The target was an ArsR family transcriptional regulator from Desulfovibrionaceae: MNELAEGLKALADPTRLRLLNLLRNGELCVCDLTASLELPQPKVSRHLSYLKKERWVSGRRGGKWMYYTLSIPRHPILIRVMEALHDNLGSHEIAIADEARLRKYLKTKTSTHCG

The starting design was a 94-residue minibinder: QRPGFLLQLIIQNDNRPGRGRAVQRGEASEEDLRDLRRQASRNIRALRELGALRRAREDVRRWRRNLGEFSRENRRLLRRFLRELLREIRRELQ

Predicted structure:
Amino acid sequence: MNELAEGLKALADPTRLRLLNLLRNGELCVCDLTASLELPQPKVSRHLSYLKKERWVSGRRGGKWMYYTLSIPRHPILIRVMEALHDNLGSHEIAIADEARLRKYLKTKTSTHCG
Amino acid sequence: QRPGFLLQLIIQNDNRPGRGRAVQRGEASEEDLRDLRRQASRNIRALRELGALRRAREDVRRWRRNLGEFSRENRRLLRRFLRELLREIRRELQ
Repeated sequence: MNELAEGLKALADPTRLRLLNLLRNGELCVCDLTASLELPQPKVSRHLSYLKKERWVSGRRGGKWMYYTLSIPRHPILIRVMEALHDNLGSHEIAIADEARLRKYLKTKTSTHCG
Repeated sequence: QRPGFLLQLIIQNDNRPGRGRAVQRGEASEEDLRDLRRQASRNIRALRELGALRRAREDVRRWRRNLGEFSRENRRLLRRFLRELLREIRRELQ
């Protein structure tokens, strides 16, 4: 019961929902996410740390940069919640804007590295 | 065009950054796919324990049918990889 409640609490924030939506197409680095959300990197990193603590995302170091992917939640209810978010968040107006900024950012960077 | 959520969970790779994205873009090498295949078993079992494996099977089947935007060689590699995933998923469902 506690794991379920803590997992759900981690989703109760617009920024964290936007992060999960951006990650639904695969791994991104913190710079990709920051550029997409148009938020300060310390704020984005704090939200990612919380999502990681509650096992919604996994973090990896690649050189000096952190990369994030979606994680498999430990609770059967939480995986169904993530499926619903994955299926439905992308049509939201804010999500469409976030994804457009991500596409533009990824297209203009000269390397696959963060920054 | 992109893999469904549960398939993405199966193919994510925590050994090297970016490999999962290469698979989604149809750019994964044969070596990349072998590495992902070795890791996928853990994720398949986790999805079975969570009651999600039948839905994951449908994600795999759907994406396998929809690889038309990739090159002929990448489609061939991906179809083989996805067939191997389906075989393992079927074993776990028995």

The site combined a hydrophobic patch (target L70, I72, P76, I79 and M82) with a polar rim that included target R24, N25, E27, R80 and E83. The binder met it mainly with its first and third helices. All structures and outcomes here were computed, and none was measured. Each design was built on the best one so far, called the reference, and compared with it.

## D14N

Predicted binding strength with D14N was about level with the starting design, which remained the reference. This loop aspartate had only grazed target R60, while asparagine hydrogen-bonded to target T69, with no evident benefit.

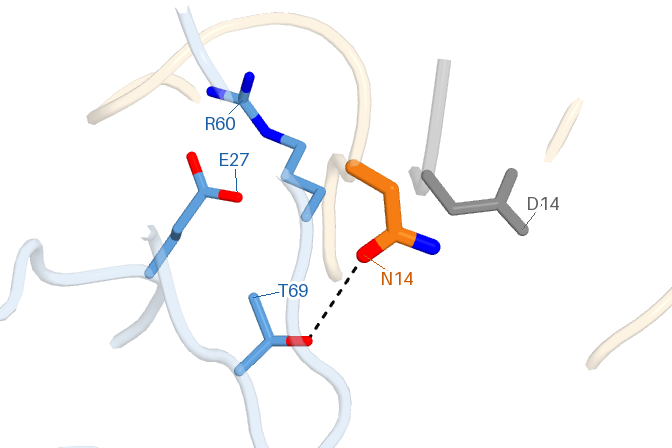
D14N is shown with the old side chain gray, the new one orange, and target E27, R60 and T69 blue. Dashes in these pictures mark polar contacts in a single prediction; the text follows the consensus of the predictions, so the two can differ.

## R2K+Q24H

In the modelled complex, R2K+Q24H bound about as favorably as the reference and was not kept. Binder R2, in a loop, and Q24, in helix 2, both gave up hydrogen bonds to target N25. Those bonds may have been dispensable, or their loss offset by less repulsion from target R24.

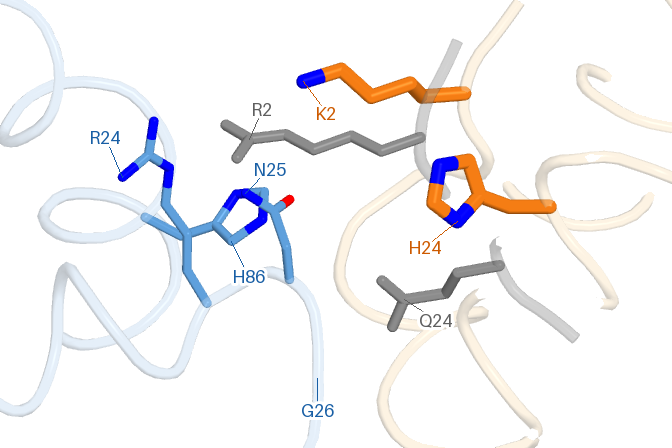
R2K+Q24H is shown beside target R24, N25, G26 and H86.

## Q8N+L47P

Q8N+L47P was predicted to bind far more loosely than the reference. Binder Q8 in helix 1 had hydrogen-bonded to the backbone of target R24, and L47 in helix 3 had rested against target I72. The variant could not be placed reliably. Proline may have disrupted helix 3, but neither swap was tested alone.

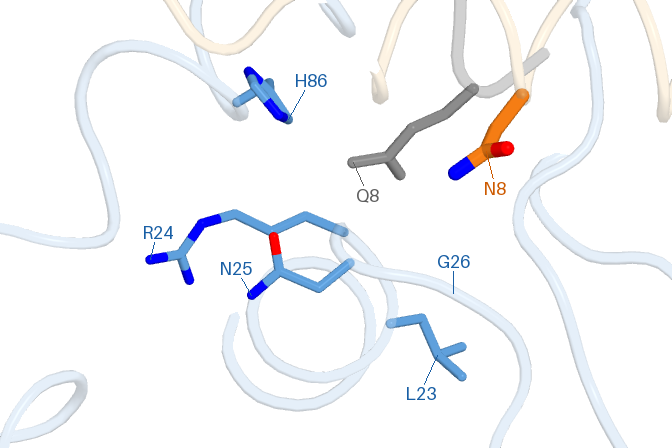
Q8N is shown near target R24, N25 and H86.

## L6Y

Predicted binding improved greatly after L6Y, and this design became the reference. In helix 1, tyrosine preserved leucine's packing against target I79 and E83 and added a hydrogen bond to E83. A ring with a polar tip plausibly suited this border between greasy and charged surface. Meanwhile, binder F5 shifted from target L70 to I79, and binder R55 lost its salt bridge to target E83.

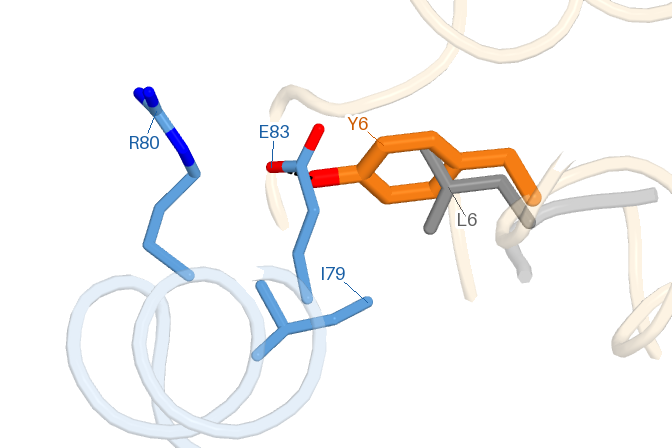
L6Y is shown with target I79, R80 and E83.

## L50Y

L50Y was notable for sharply impairing predicted binding. The leucine in helix 3 had nestled against target R74, H75, P76 and I79. Tyrosine kept those contacts and hydrogen-bonded to the backbone of R74, but binder F5 lost target I79 and binder A46 lost target I72. The larger ring may have nudged neighboring packing apart.

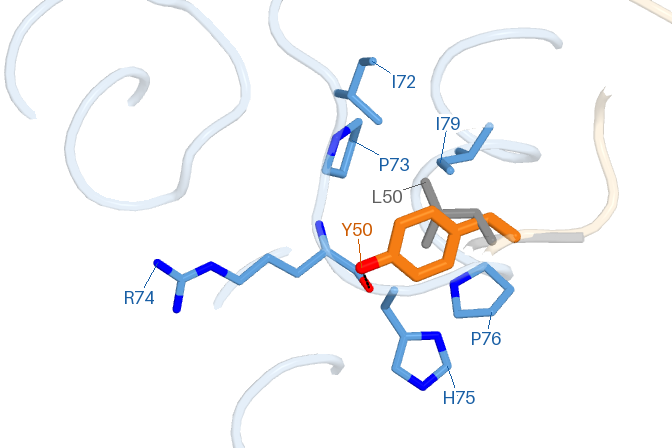
L50Y is shown among target R74, H75, P76 and I79.

## L50R

Computed binding strength for L50R was far lower than for the reference. Arginine hydrogen-bonded to the backbone of target I72 and P73, but left H75 and P76 and brought a positive charge near target R74. As with tyrosine, new hydrogen bonds apparently could not replace leucine's fit.

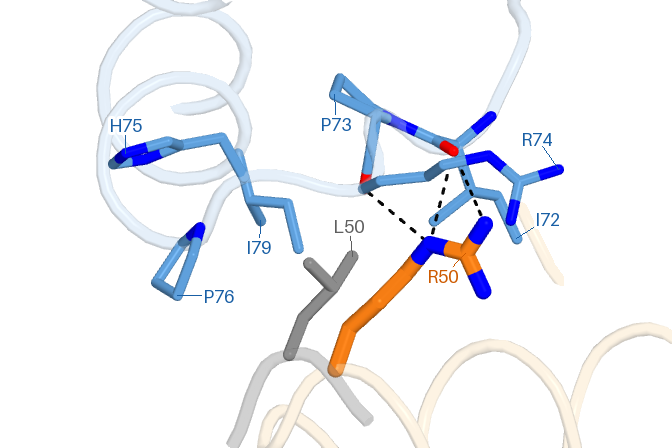
L50R is shown with target I72 through P76, and I79.

## N15E

As modelled, N15E bound about as well as the reference, which stayed in place. The loop asparagine had only brushed target R60, and glutamate found no lasting partner despite its complementary charge.

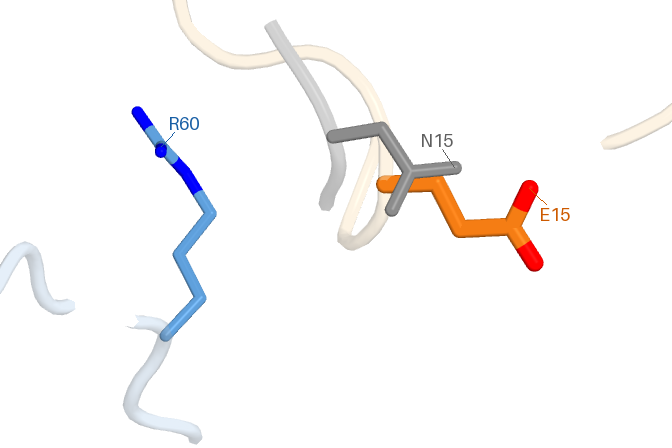
N15E is shown near target R60.

## Q12M

Q12M was predicted to be on par with the reference and was not adopted. In helix 1, it traded a hydrogen bond to the backbone of target L70 for packing against L70 and S71. Binder L9 gained target I79 while binder A46 lost target I72, so the changes may have cancelled out.

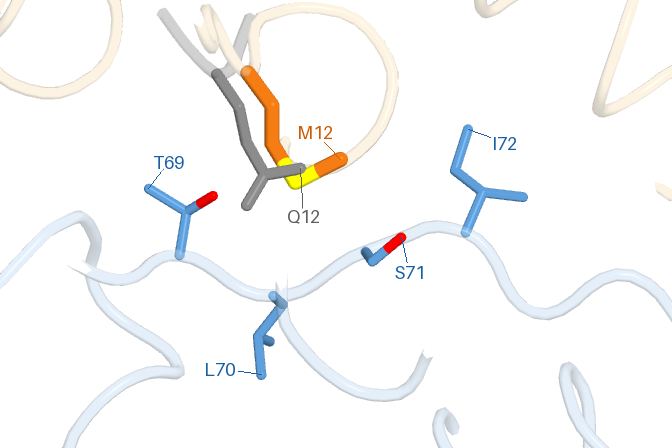
Q12M is shown alongside target T69, L70, S71 and I72.

## G18S+L47I

Computed binding deteriorated severely after G18S+L47I. Binder G18, in a loop, had lightly touched target E27, and binder L47 had leaned on target I72. No trustworthy pose emerged to explain the loss. Serine could have restricted the loop, or the beta-branched isoleucine could have unsettled helix 3.

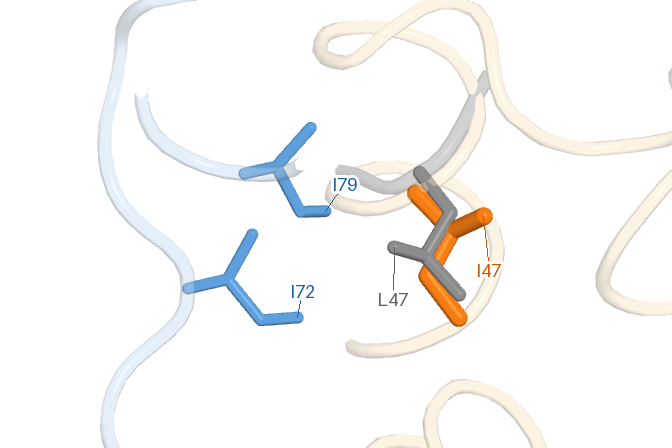
L47I is shown near target I72 and I79, with the variant laid onto the earlier design's pose.

## P17E

P17E was of interest for leaving predicted binding about the same, and the reference stood. The loop proline had packed against target R60, whereas glutamate only skimmed target E27 and R60. That packing seemed to contribute little.

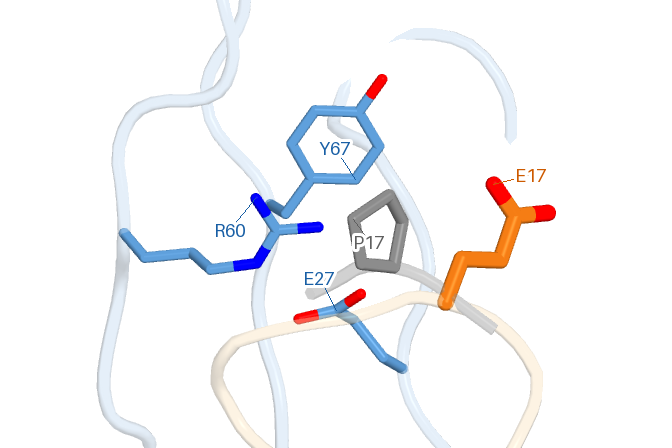
P17E is shown with target E27, R60 and Y67.

## F5R+A52Y

Expected binding strength for F5R+A52Y fell far below the reference. Binder F5 in helix 1 had lain against target I79, M82, E83 and H86, while binder A52 in helix 4 had no stable contact. The variant's placement was uncertain. A charge on the hydrophobic patch was a plausible cause, though added bulk at position 52 could also have mattered.

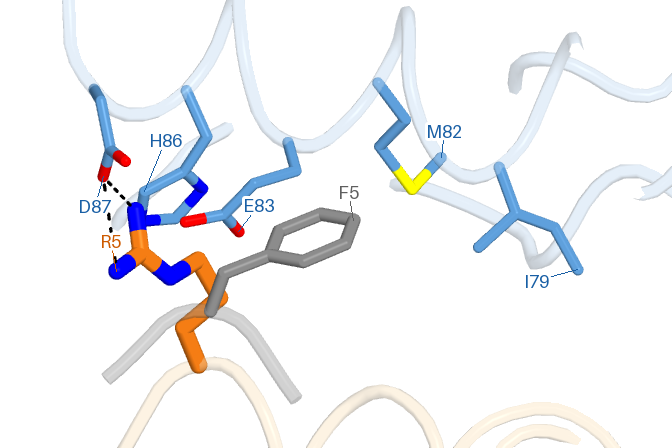
F5R is shown beside target I79, M82, E83 and H86.

## F5Y+Q12N

In the computed complex, F5Y+Q12N bound more favorably and became the reference, carrying L6Y along. Binder Y5 retained phenylalanine's contacts and also reached target L70. Binder N12 lost glutamine's hydrogen bond to the backbone of L70 and only grazed target G26, E27 and T69.

Elsewhere, binder L9 spread onto target L70, S71 and I79, while binder Q24, L47 and L50 lost their respective interactions with target N25, I72 and R74. Broader packing by helix 1 may explain the gain, but neither swap could be credited alone.

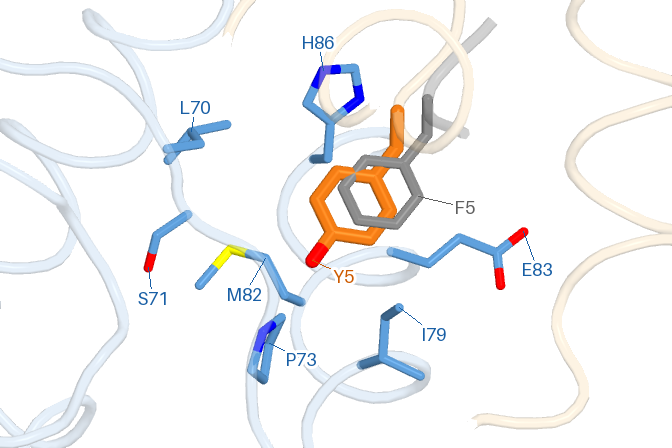
F5Y is shown among target L70, I79, M82, E83 and H86.

## N15P

N15P was predicted to bind more loosely than the new reference. The loop asparagine had no steady partner, and proline scarcely reached target R60. Binder Q8 traded its hydrogen bond to target H86 for packing against target N25, while binder R21 and Q24 gained hydrogen bonds to the target backbone. These mixed changes did not clearly explain the decline.

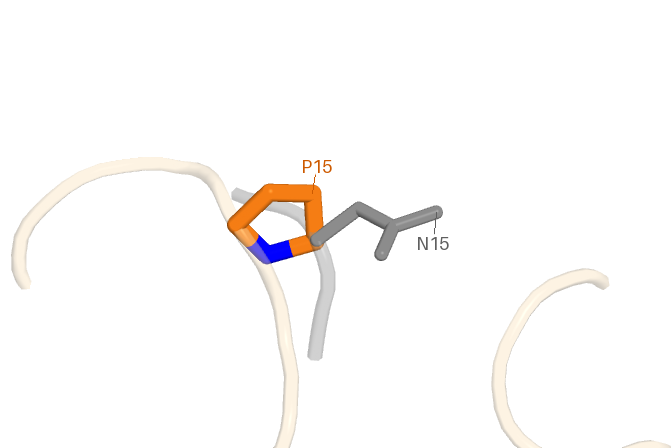
N15P is shown with no target residue close enough to draw.

## R2E+L9F

Modelled binding worsened greatly after R2E+L9F. Binder E2 replaced a like-charge pairing with a salt bridge to target R24. However, binder L9 had covered target L70, S71, I72 and I79, and phenylalanine held only I72. Binder Y5 also moved off target I79 toward S71 and I72. The ring at position 9 may have displaced helix 1, although its effect was not isolated.

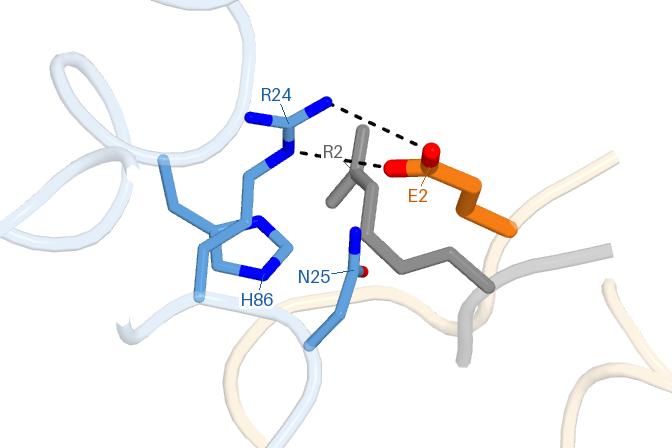
R2E is shown with target R24, N25 and H86.

## A52V+R55H

A52V+R55H was worth a look because it hardly moved predicted binding, leaving the reference unchanged. In helix 4, valine packed against target I79, which alanine had barely reached. Histidine gave up arginine's salt bridge to target E83, but replaced a like-charge pairing with a hydrogen bond to target R80. Gains and losses may have balanced.

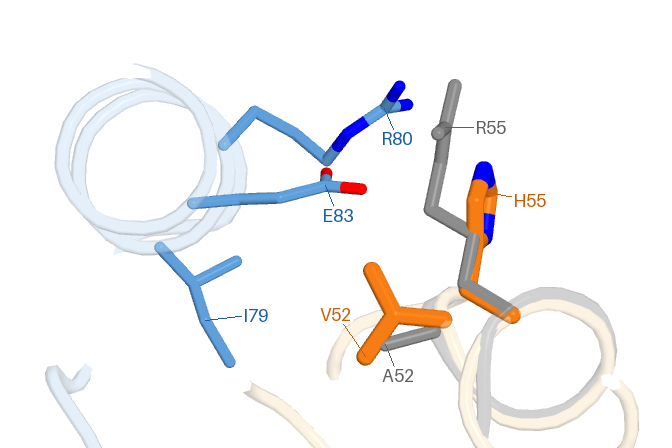
A52V+R55H is shown beside target I79, R80 and E83.

## Q24Y+L50S

Predicted binding strength for Q24Y+L50S was far below the reference. Binder Y24 turned glancing contacts into hydrogen bonds with the backbone of target N25 and G26. Binder S50 lost target H75 and barely reached P76 and I79, and binder L9 and A46 lost packing too. Removing leucine was the likelier cause, given the earlier single swaps at position 50.

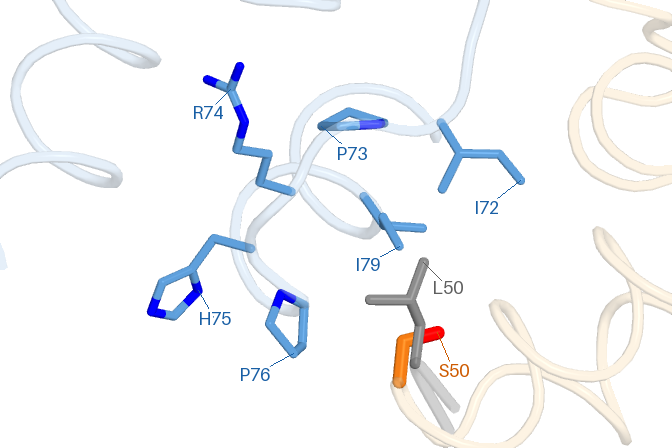
L50S is shown near target H75, P76 and I79.

## R21A

In the modelled complex, R21A bound about as favorably as the reference and was not carried forward. The helix 2 arginine had hydrogen-bonded to the backbone of target E27, which alanine merely brushed. That bond appeared expendable.

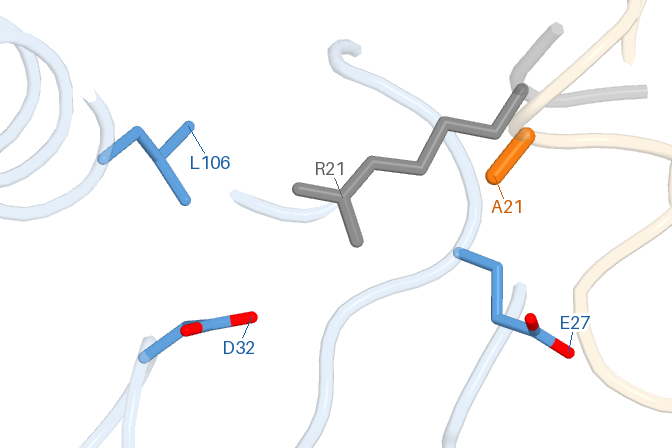
R21A is shown with target E27, D32 and L106.

## What the target wanted

The best design was F5Y+L6Y+Q12N, predicted to bind far better than the start and with a confidently modelled interface: QRPGYYLQLIINNDNRPGRGRAVQRGEASEEDLRDLRRQASRNIRALRELGALRRAREDVRRWRRNLGEFSRENRRLLRRFLRELLREIRRELQ

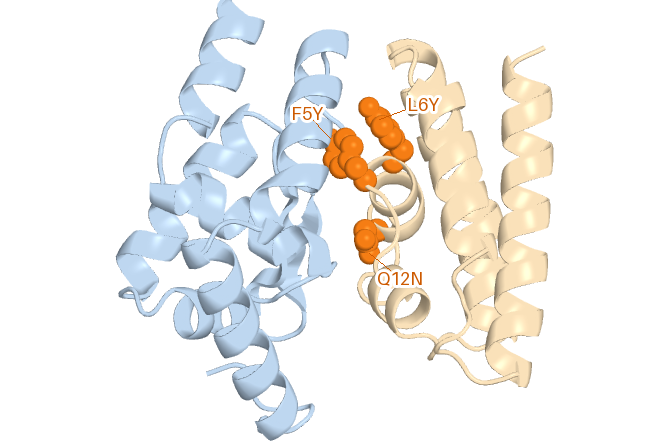
The whole final complex is shown with the target pale blue, the binder pale orange, and side chains that differ from the start as orange spheres.

The predictions favored a closely fitted hydrophobic interface carried by binder positions 5, 6, 9 and 50. Tyrosine at 6, packing against target I79 and hydrogen-bonding to E83, was the clearest gain. Leucine at 50, against target H75, P76 and I79, far outperformed tyrosine and arginine. Paired swaps suggested, less firmly, an aromatic ring at 5 against target M82 and H86, and leucine at 9 across target L70 to I72 and I79.

Binder positions 12, 14, 17, 21 and 55 were more forgiving, and extra polar contacts did not rescue designs that lost central packing. The predictions argued against replacing binder L50 or putting proline at 15. On paired evidence alone, they also favored avoiding arginine at 5, phenylalanine at 9, and proline or isoleucine at 47.